The target was the pyrroloquinoline quinone biosynthesis peptide chaperone PqqD, from Pseudomonadota.

Target sequence: MFRWEESQQAYVLMYPEGIVKLNTTAGEILTRCNGTNTVDDIVHQLSKLFSEQPEFIEPRVHQFLEVCHGKGWIQPQS

Starting antibody Fv, numbered sequentially along each chain: VH: QVQLVQSGAEVKKPGSSVKVSCKASGGTLSDYLIHWVRQAPGQGLEYLGYIMPDYDMANYNEKFKGRVTITADKSTSTAYMELSSLRSEDTAVYYCARERFTISPGGFDYWGQGTMVTVSS VL: DVVMTQSPLSLPVTLGQPASISCRSSQSVQISSFSSILYWFQQRPGQSPRRLIYKISTRASGVPDRFSGSGSGTDFTLKISRVEAEDVGVYYCMQDQKTRYTFGQGTKLEIK

In silico complex, binder last:
């Protein structure tokens, strides 16, 4: 289960056997993996949120999405 | 304040393996990538790969895929690079470098001191 | 695979004069709206590399303002407005393209 944890001021992933604490960047990317957003949608939304050029954000999104796929946290978009 | 401290020089025979360590002294590996780069004597820099220690996920330069393994131990704040099936052309100084995982890229701000690996024929 | 080509490979410069180093990507690797992140590093004799520029034109902390980076697409430039003695060393560009990291071959800067 993925959520913002107020007591830790962090995004977390909940397993039956523990918690994975995500940094802000990881959490903001994962929040936007909702089954309808493309990578370009995610990059554009983060560009607005962080006031950074999309071309500098895109590699970070790809890096973390590789983690998410490897860990099974997300499914490929249709 | 934070330093990347690498293991000492090594002399290896062809066909063997080497494992170089990179310790984040005075810091942590949490929220970082650790990159590995090498430099043969008198030559330029060559990228090997990185690890994201928080997730135990590595990415490799395709040229070295199958021979290089990058790992990390967060409990000791140490990353490792292992290169197998060594050849004389693997003689190089091996560097680690760090990058904080943030939305805006700005990595390679700190480099280790380098580890000389000599593969003698 | 992307190849980063630096020019010149050897750059003798008179002290106090400007210097310019070119870095070119072999291709704009991706066809669509792909972008690349460019770094410049300085390696003084016997030392580890030091970051000078990241995000094409952003100077790293502690880097003098005589260093500047520019470029777009496949062509990038590092400029030193007035070369000083401590600038001797080898300069490398590096491109980050969707987690692919590629260095240029280096440019050796010398005072003549």
């Amino acid at each position: 289960m993925f959520r913002w944890e107020e007591s830790q001021q962090a995004y977390v992933l909940m397993y039956p056997e523990g918690i994975v604490k995500l940094n802000t960047t990881a959490g903001e990317i994962l929040t936007r993996c909702n089954g309808t957003n493309t990578v370009d949608d995610i990059v554009h939304q983060l560009s607005k949120l962080f006031s950074e050029q999309p071309e500098f954000i895109e590699p970070r999104v790809h890096q973390f999405l590789e983690v998410c796929h490897g860990k099974g946290w997300i499914q490929p978009q249709s | 304040q934070v330093q990347l401290v690498q293991s000492g020089a090594e002399v290896k025979k062809p066909g063997s393996s080497v494992k170089v360590s990179c310790k984040a002294s005075g810091g942590t590996l949490s929220d970082y990538l650790i990159h590995w780069v090498r430099q043969a004597p008198g030559q330029g820099l060559e990228y090997l790969g990185y690890i994201m220690p928080d997730y135990d996920m590595a990415n490799y330069n395709e040229k070295f895929k199958g021979r290089v393994t990058i790992t990390a131990d967060k409990s000791t704040s140490t990353a490792y690079m292992e290169l197998s099936s060594l050849r004389s052309e693997d003689t190089a100084v091996y560097y680690c470098a760090r990058e904080r995982f943030t939305i805006s890229p700005g990595g390679f701000d700190y480099w280790g001191q380098g580890t000389m690996v000599t593969v003698s024929s | 695979d992307v190849v980063m080509t630096q020019s010149p490979l050897s750059l003798p410069v008179t002290l106090g004069q400007p210097a310019s180093i070119s870095c070119r990507s072999s291709q704009s690797v991706q066809i669509s709206s792909f972008s690349s992140i460019l770094y410049w590093f300085q390696q003084r004799p016997g030392q580890s590399p030091r970051r000078l520029i990241y995000k094409i034109s952003t100077r790293a902390s502690g880097v003098p303002d005589r260093f500047s980076g520019s470029g777009s697409g496949t062509d990038f430039t590092l400029k030193i407005s007035r070369v000083e003695a401590e600038d001797v060393g080898v300069y490398y560009c590096m491109q980050d393209q969707k987690t692919r990291y590629t260095f240029g071959q280096g440019t050796k800067l010398e005072i003549k």

All structures were modelled, so every effect on binding is a prediction, not a measurement.

## Variant 1: VH Y55D and M57K

With Y55D and M57K in CDR-H2, predicted affinity fell sharply. VH Tyr55 had rested against target Leu22, Phe64, Val67 and Trp73, and VH Met57 against target Val67 and Lys71. The variant could not be placed reliably. Two charges probably suited this largely nonpolar patch poorly, though their effects were not separated.

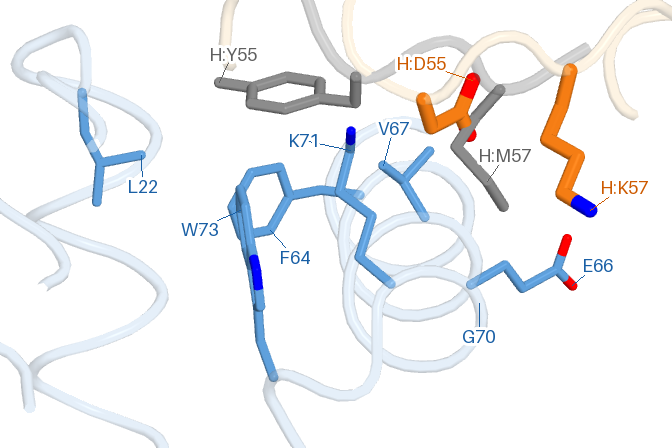
VH Y55D and M57K, with old side chains gray, new ones orange, and target residues including Phe64, Val67 and Trp73 blue. Dashes in these pictures mark polar contacts in a single prediction; the text follows the consensus of the predictions, so the two can differ.

## Variant 2: VH T102W

T102W in CDR-H3 made binding much less likely, by the model. VH Thr102 had formed a backbone hydrogen bond with target Arg60. Tryptophan may have been too bulky for the loop to sit there, but no dependable pose was available to confirm this.

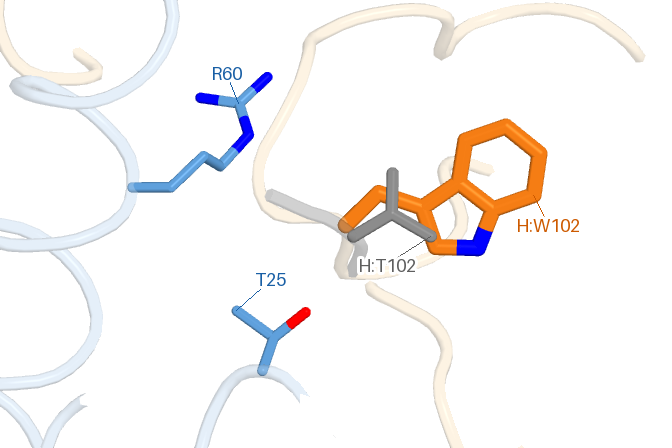
VH T102W beside target Thr25 and Arg60.

## Variant 3: VH Y55L

Y55L alone lowered predicted affinity greatly and left the binding arrangement uncertain. Leucine is nonpolar but shorter than tyrosine and lacks its flat ring, suggesting that the patch around target Phe64 and Trp73 needed more than hydrophobicity.

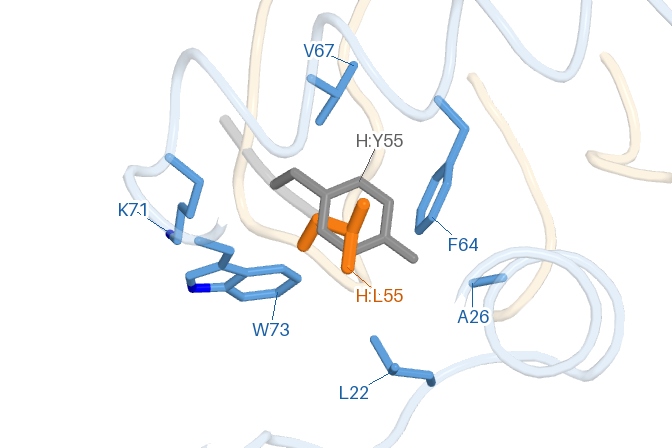
VH Y55L with target Leu22, Phe64, Val67 and Trp73.

## Variant 4: VH Y55I and P105Y

Pairing Y55I with P105Y in CDR-H3 brought a steep fall in predicted affinity. The first removed the ring from the nonpolar patch, and the second replaced a rigid proline that had touched target Phe56. No convincing complex emerged, and either mutation could have been responsible.

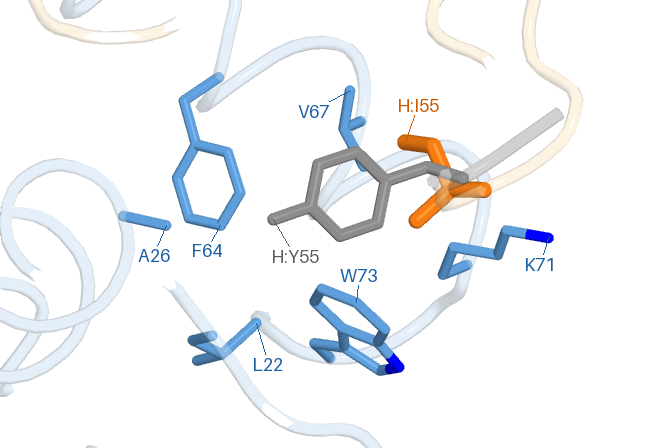
VH Y55I, laid onto the earlier design's pose, near target Leu22, Phe64 and Trp73.

## Variant 5: VH M57Y

M57Y raised predicted affinity, and this variant became the running best. Methionine had lain against target Val67 and Lys71, whereas tyrosine met Glu66 and Val67. Elsewhere, VH Glu99 lost its packing against target Arg60. The ring may have fitted this helix surface well, but the exchange of contacts did not clearly explain the gain.

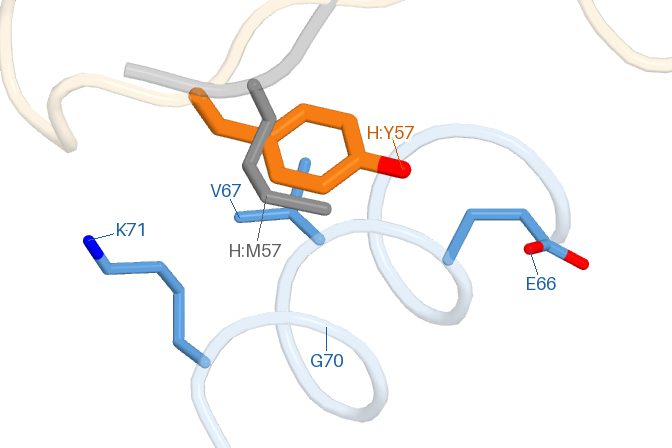
VH M57Y alongside target Glu66, Val67, Gly70 and Lys71.

## Variant 6: VH Y50S and Y55I

By the model, Y50S and Y55I in CDR-H2 left the design far less likely to bind. In the running best, VH Tyr50 touched target Gln63, and the patch under VH Tyr55 extended to target Val20. Removing both rings presumably cost much of that packing, and the resulting pose was unreliable.

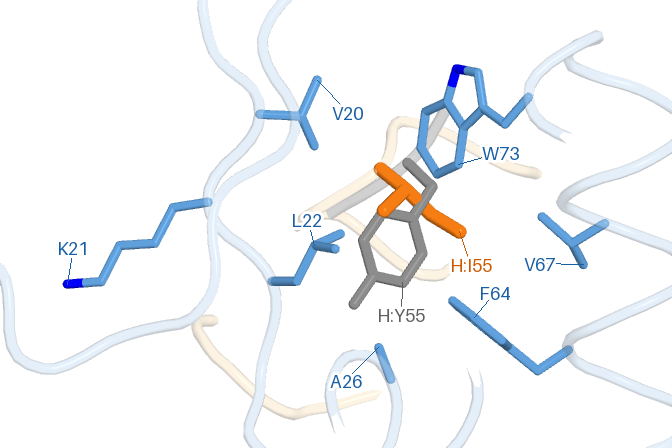
VH Y55I among target Val20, Leu22, Phe64 and Trp73.

## Variant 7: VH I103A

After I103A in CDR-H3, predicted affinity was about unchanged, and isoleucine was retained. Alanine kept the backbone hydrogen bond to target Thr25 and the contact with Phe50, but gave up packing against Thr25, Leu46 and Ile57. VH Phe101 gained a contact with target Gln63. The backbone interaction may have mattered more here than side-chain bulk.

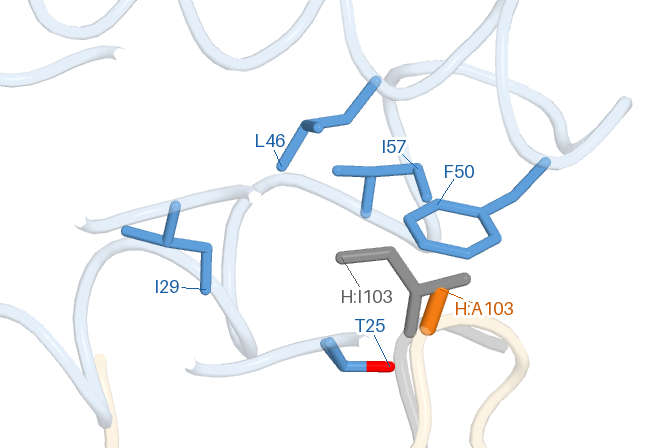
VH I103A with target Thr25, Leu46, Phe50 and Ile57.

## Variant 8: VH Y55F

Y55F lowered predicted affinity. Phenylalanine preserved the backbone hydrogen bond to target Lys71 and most of the packing, but no longer reached Val20. New contacts from VH Met52 to target Val67 and VH Asp56 to target Lys71 did not compensate. The loss was milder than with leucine, suggesting that the ring did much of the work and the hydroxyl completed the fit.

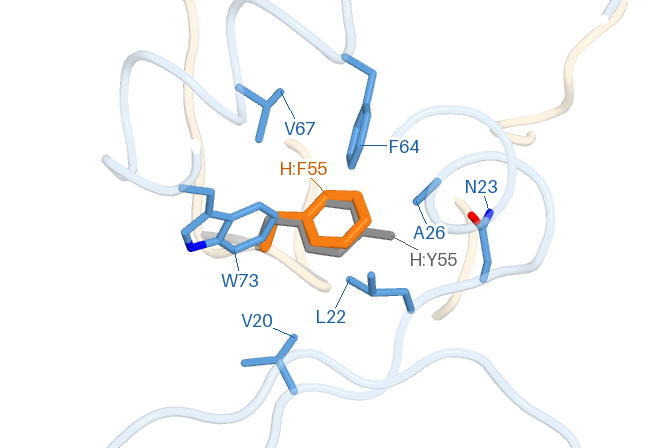
VH Y55F near target Val20, Leu22, Phe64 and Trp73.

## Variant 9: VL K55H and D96Q

K55H in CDR-L2 and D96Q in CDR-L3 together made the design more likely to bind, by the model, and both entered the running best. VL His55 stayed against target Phe56 but lacked lysine's salt bridge to Glu52. VL Gln96 only grazed target Pro59 and Gln63, much as aspartate had grazed Pro59.

Nearby packing shifted: VH Ser104 replaced VL Ile56 on target Phe56, for example, and VL Thr99 reached target Glu66. Removing a negative charge near this glutamate-rich helix may have helped, but neither mutation was tested alone.

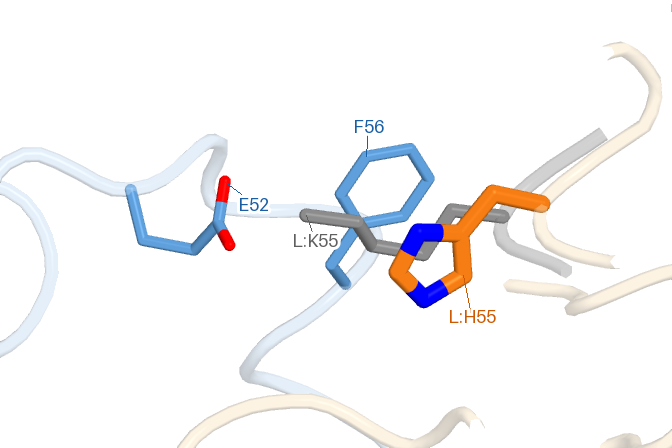
VL K55H beside target Glu52 and Phe56.

## Variant 10: VH Y55L and E99W

Combining Y55L with E99W in CDR-H3 cut predicted affinity heavily. Y55L had already been costly alone, and E99W also removed the carboxylate that paired with target Arg60. The model found no trustworthy pose, so tryptophan's share of the loss was unclear.

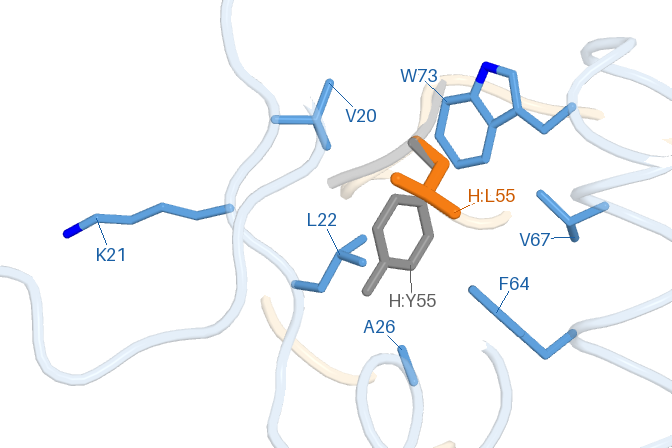
VH Y55L with target Val20, Leu22, Val67 and Trp73.

## Variant 11: VH Y55N and VL I37W

VH Y55N, made with VL I37W in CDR-L1, sent predicted affinity far below the running best. The small, polar asparagine kept target Val67, Trp73 and the backbone bond to Lys71, but lost Val20, Leu22 and Phe64. VL Trp37 retained target Phe56 and added Pro59, Arg60 and a hydrogen bond to the Glu55 backbone. Meanwhile, VH Ile103 lost its backbone bond to target Thr25. The losses plausibly outweighed the additions, although tryptophan could itself have been disruptive.

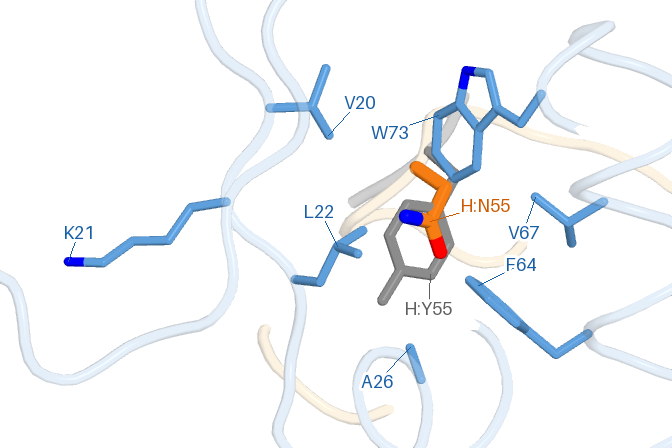
VH Y55N among target Val20, Leu22, Phe64, Val67 and Trp73.

## Variant 12: VH Y57N

With Y57N, predicted affinity held roughly level, so tyrosine stayed. Asparagine still touched target Val67, while both this position and VL Thr99 lost their packing against target Glu66. A ring at VH position 57 thus appeared dispensable in this background.

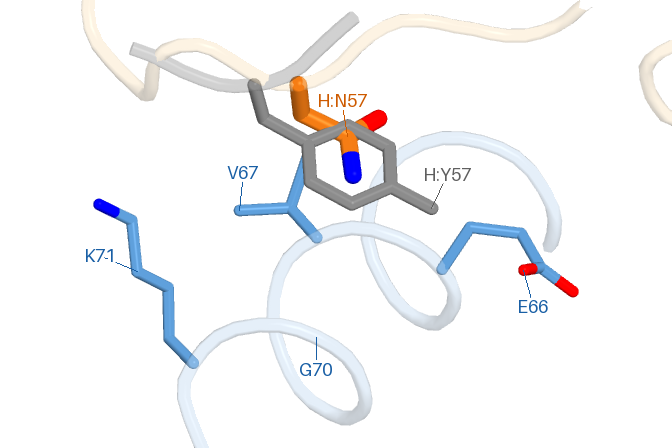
VH Y57N next to target Glu66, Val67, Gly70 and Lys71.

## Variant 13: VH Y57M and F108M

Y57M together with F108M in CDR-H3 produced a rise in predicted affinity and a new running best. The restored VH Met57 traded target Glu66 for Lys71 and kept Val67. Neither residue at VH position 108 made a lasting target contact.

Elsewhere, VH Met52 reached target Gln63, and VH Phe101 gained packing against target Asn23 and a backbone hydrogen bond to Thr25. Since methionine at VH position 57 had earlier trailed tyrosine, F108M may have helped indirectly by letting the loop settle, but its effect was not isolated.

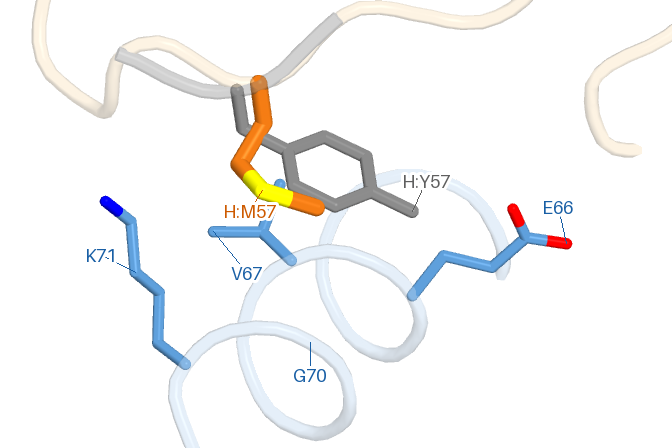
VH Y57M alongside target Glu66, Val67, Gly70 and Lys71.

## Variant 14: VH P105Y and VL F34T

The variant carrying VH P105Y and, in CDR-L1, VL F34T was less likely to bind, by the model. VH Pro105 had by then lain against target Arg60, and tyrosine made a backbone hydrogen bond there instead. VL Phe34 had only brushed target Glu58, and threonine remained peripheral near Glu55 and Glu58. Although other contacts formed, those just gained by VH Met52 and Phe101 disappeared, perhaps because proline had supported the loop's shape.

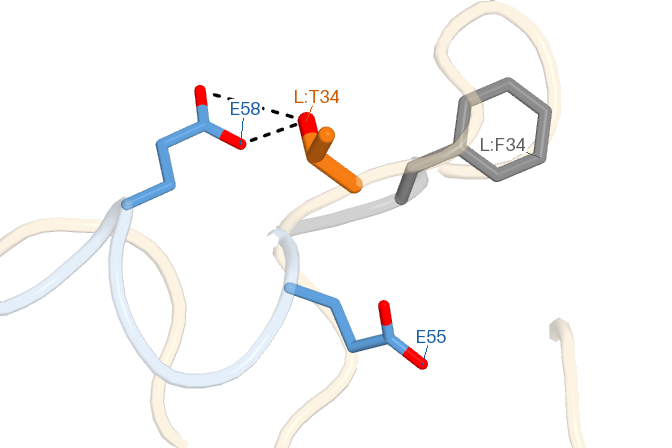
VL F34T near target Glu55 and Glu58.

## Variant 15: VL Q96E

Q96E alone caused a large drop in predicted affinity. Glutamate touched target Pro59 as glutamine had, but VH Met52 and Phe101 again lost their recent contacts. Because the two side chains are similar in size, charge was the likely cause, possibly through repulsion from the target's glutamates. This agreed with the gain when VL Asp96 was replaced in variant 9.

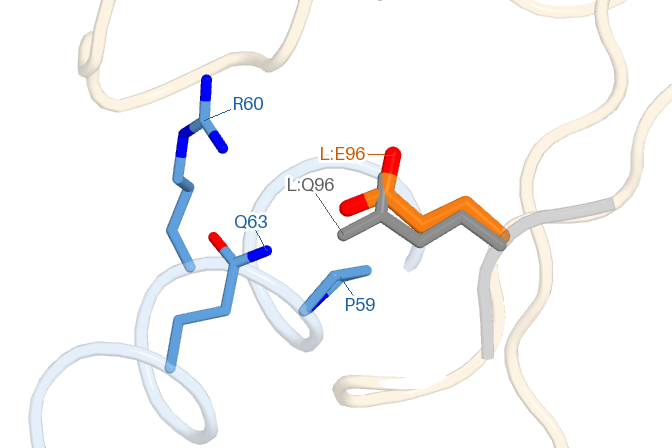
VL Q96E with target Pro59, Arg60 and Gln63.

## Variant 16: VH E99W and T102E

E99W and T102E in CDR-H3 made binding far less likely in the model. VH Trp99 lost the salt bridge to target Arg60 and found no stable partner, while VH Glu102 kept threonine's backbone bond to that arginine. Hydrogen bonds from VH Arg100 to target Arg60 and VH Asp31 to target Asn23 also vanished. A new bond from VL Tyr39 to target Arg60 apparently could not replace the original network, though the two mutations' effects were not separated.

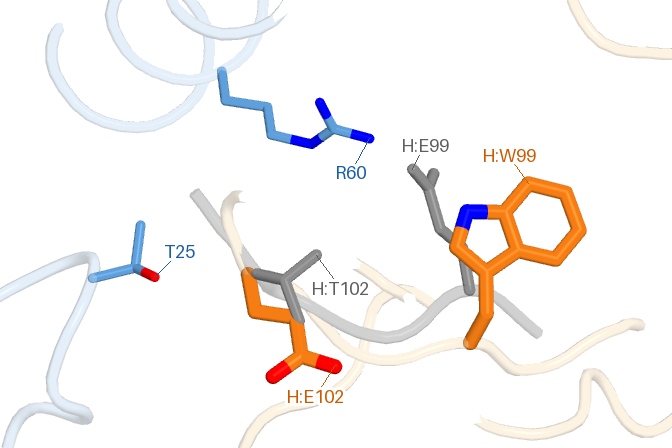
VH E99W and T102E beside target Thr25 and Arg60.

## The best design

Variant 13 was the best overall, with predicted affinity far above the start and a confidently modelled interface. It carried VH F108M, VL K55H and VL D96Q, with VH position 57 back at methionine.

Final sequence: VH: QVQLVQSGAEVKKPGSSVKVSCKASGGTLSDYLIHWVRQAPGQGLEYLGYIMPDYDMANYNEKFKGRVTITADKSTSTAYMELSSLRSEDTAVYYCARERFTISPGGMDYWGQGTMVTVSS VL: DVVMTQSPLSLPVTLGQPASISCRSSQSVQISSFSSILYWFQQRPGQSPRRLIYHISTRASGVPDRFSGSGSGTDFTLKISRVEAEDVGVYYCMQQQKTRYTFGQGTKLEIK

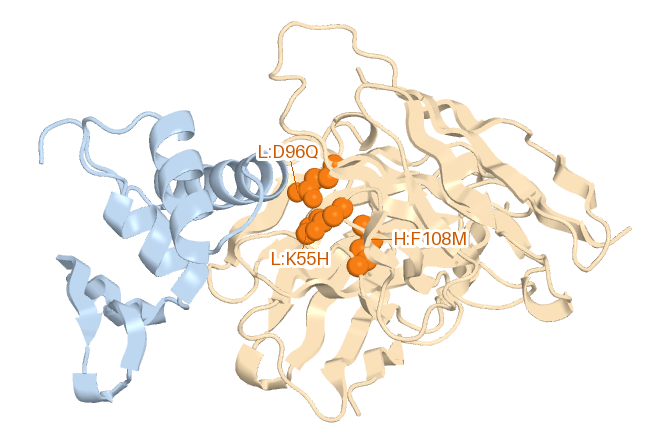
The whole final complex, with the target pale blue, the binder pale orange, and side chains that differ from the start as orange spheres.

## What the predictions favored

The clearest preference was for tyrosine at VH position 55, covering target Val20, Leu22, Phe64, Val67 and Trp73. Every variant that replaced it fared worse, even with phenylalanine. The predictions also favored an intact CDR-H3 around target Arg60, with acidic VH Glu99, compact Thr102 and rigid Pro105, although positions 99 and 105 were changed only in pairs. Aromatic VH Phe101 made broad contacts but was never varied.

In VL, neutral glutamine was favored at position 96, accompanied by histidine at 55 against target Phe56. VH position 57 accepted methionine, tyrosine or asparagine, 103 tolerated alanine, and methionine at 108 was part of a gain without steady target contact. The changes to avoid, by the model, were replacing VH Tyr55, adding bulk at VH 99 or 102, and placing a negative charge at VL 96.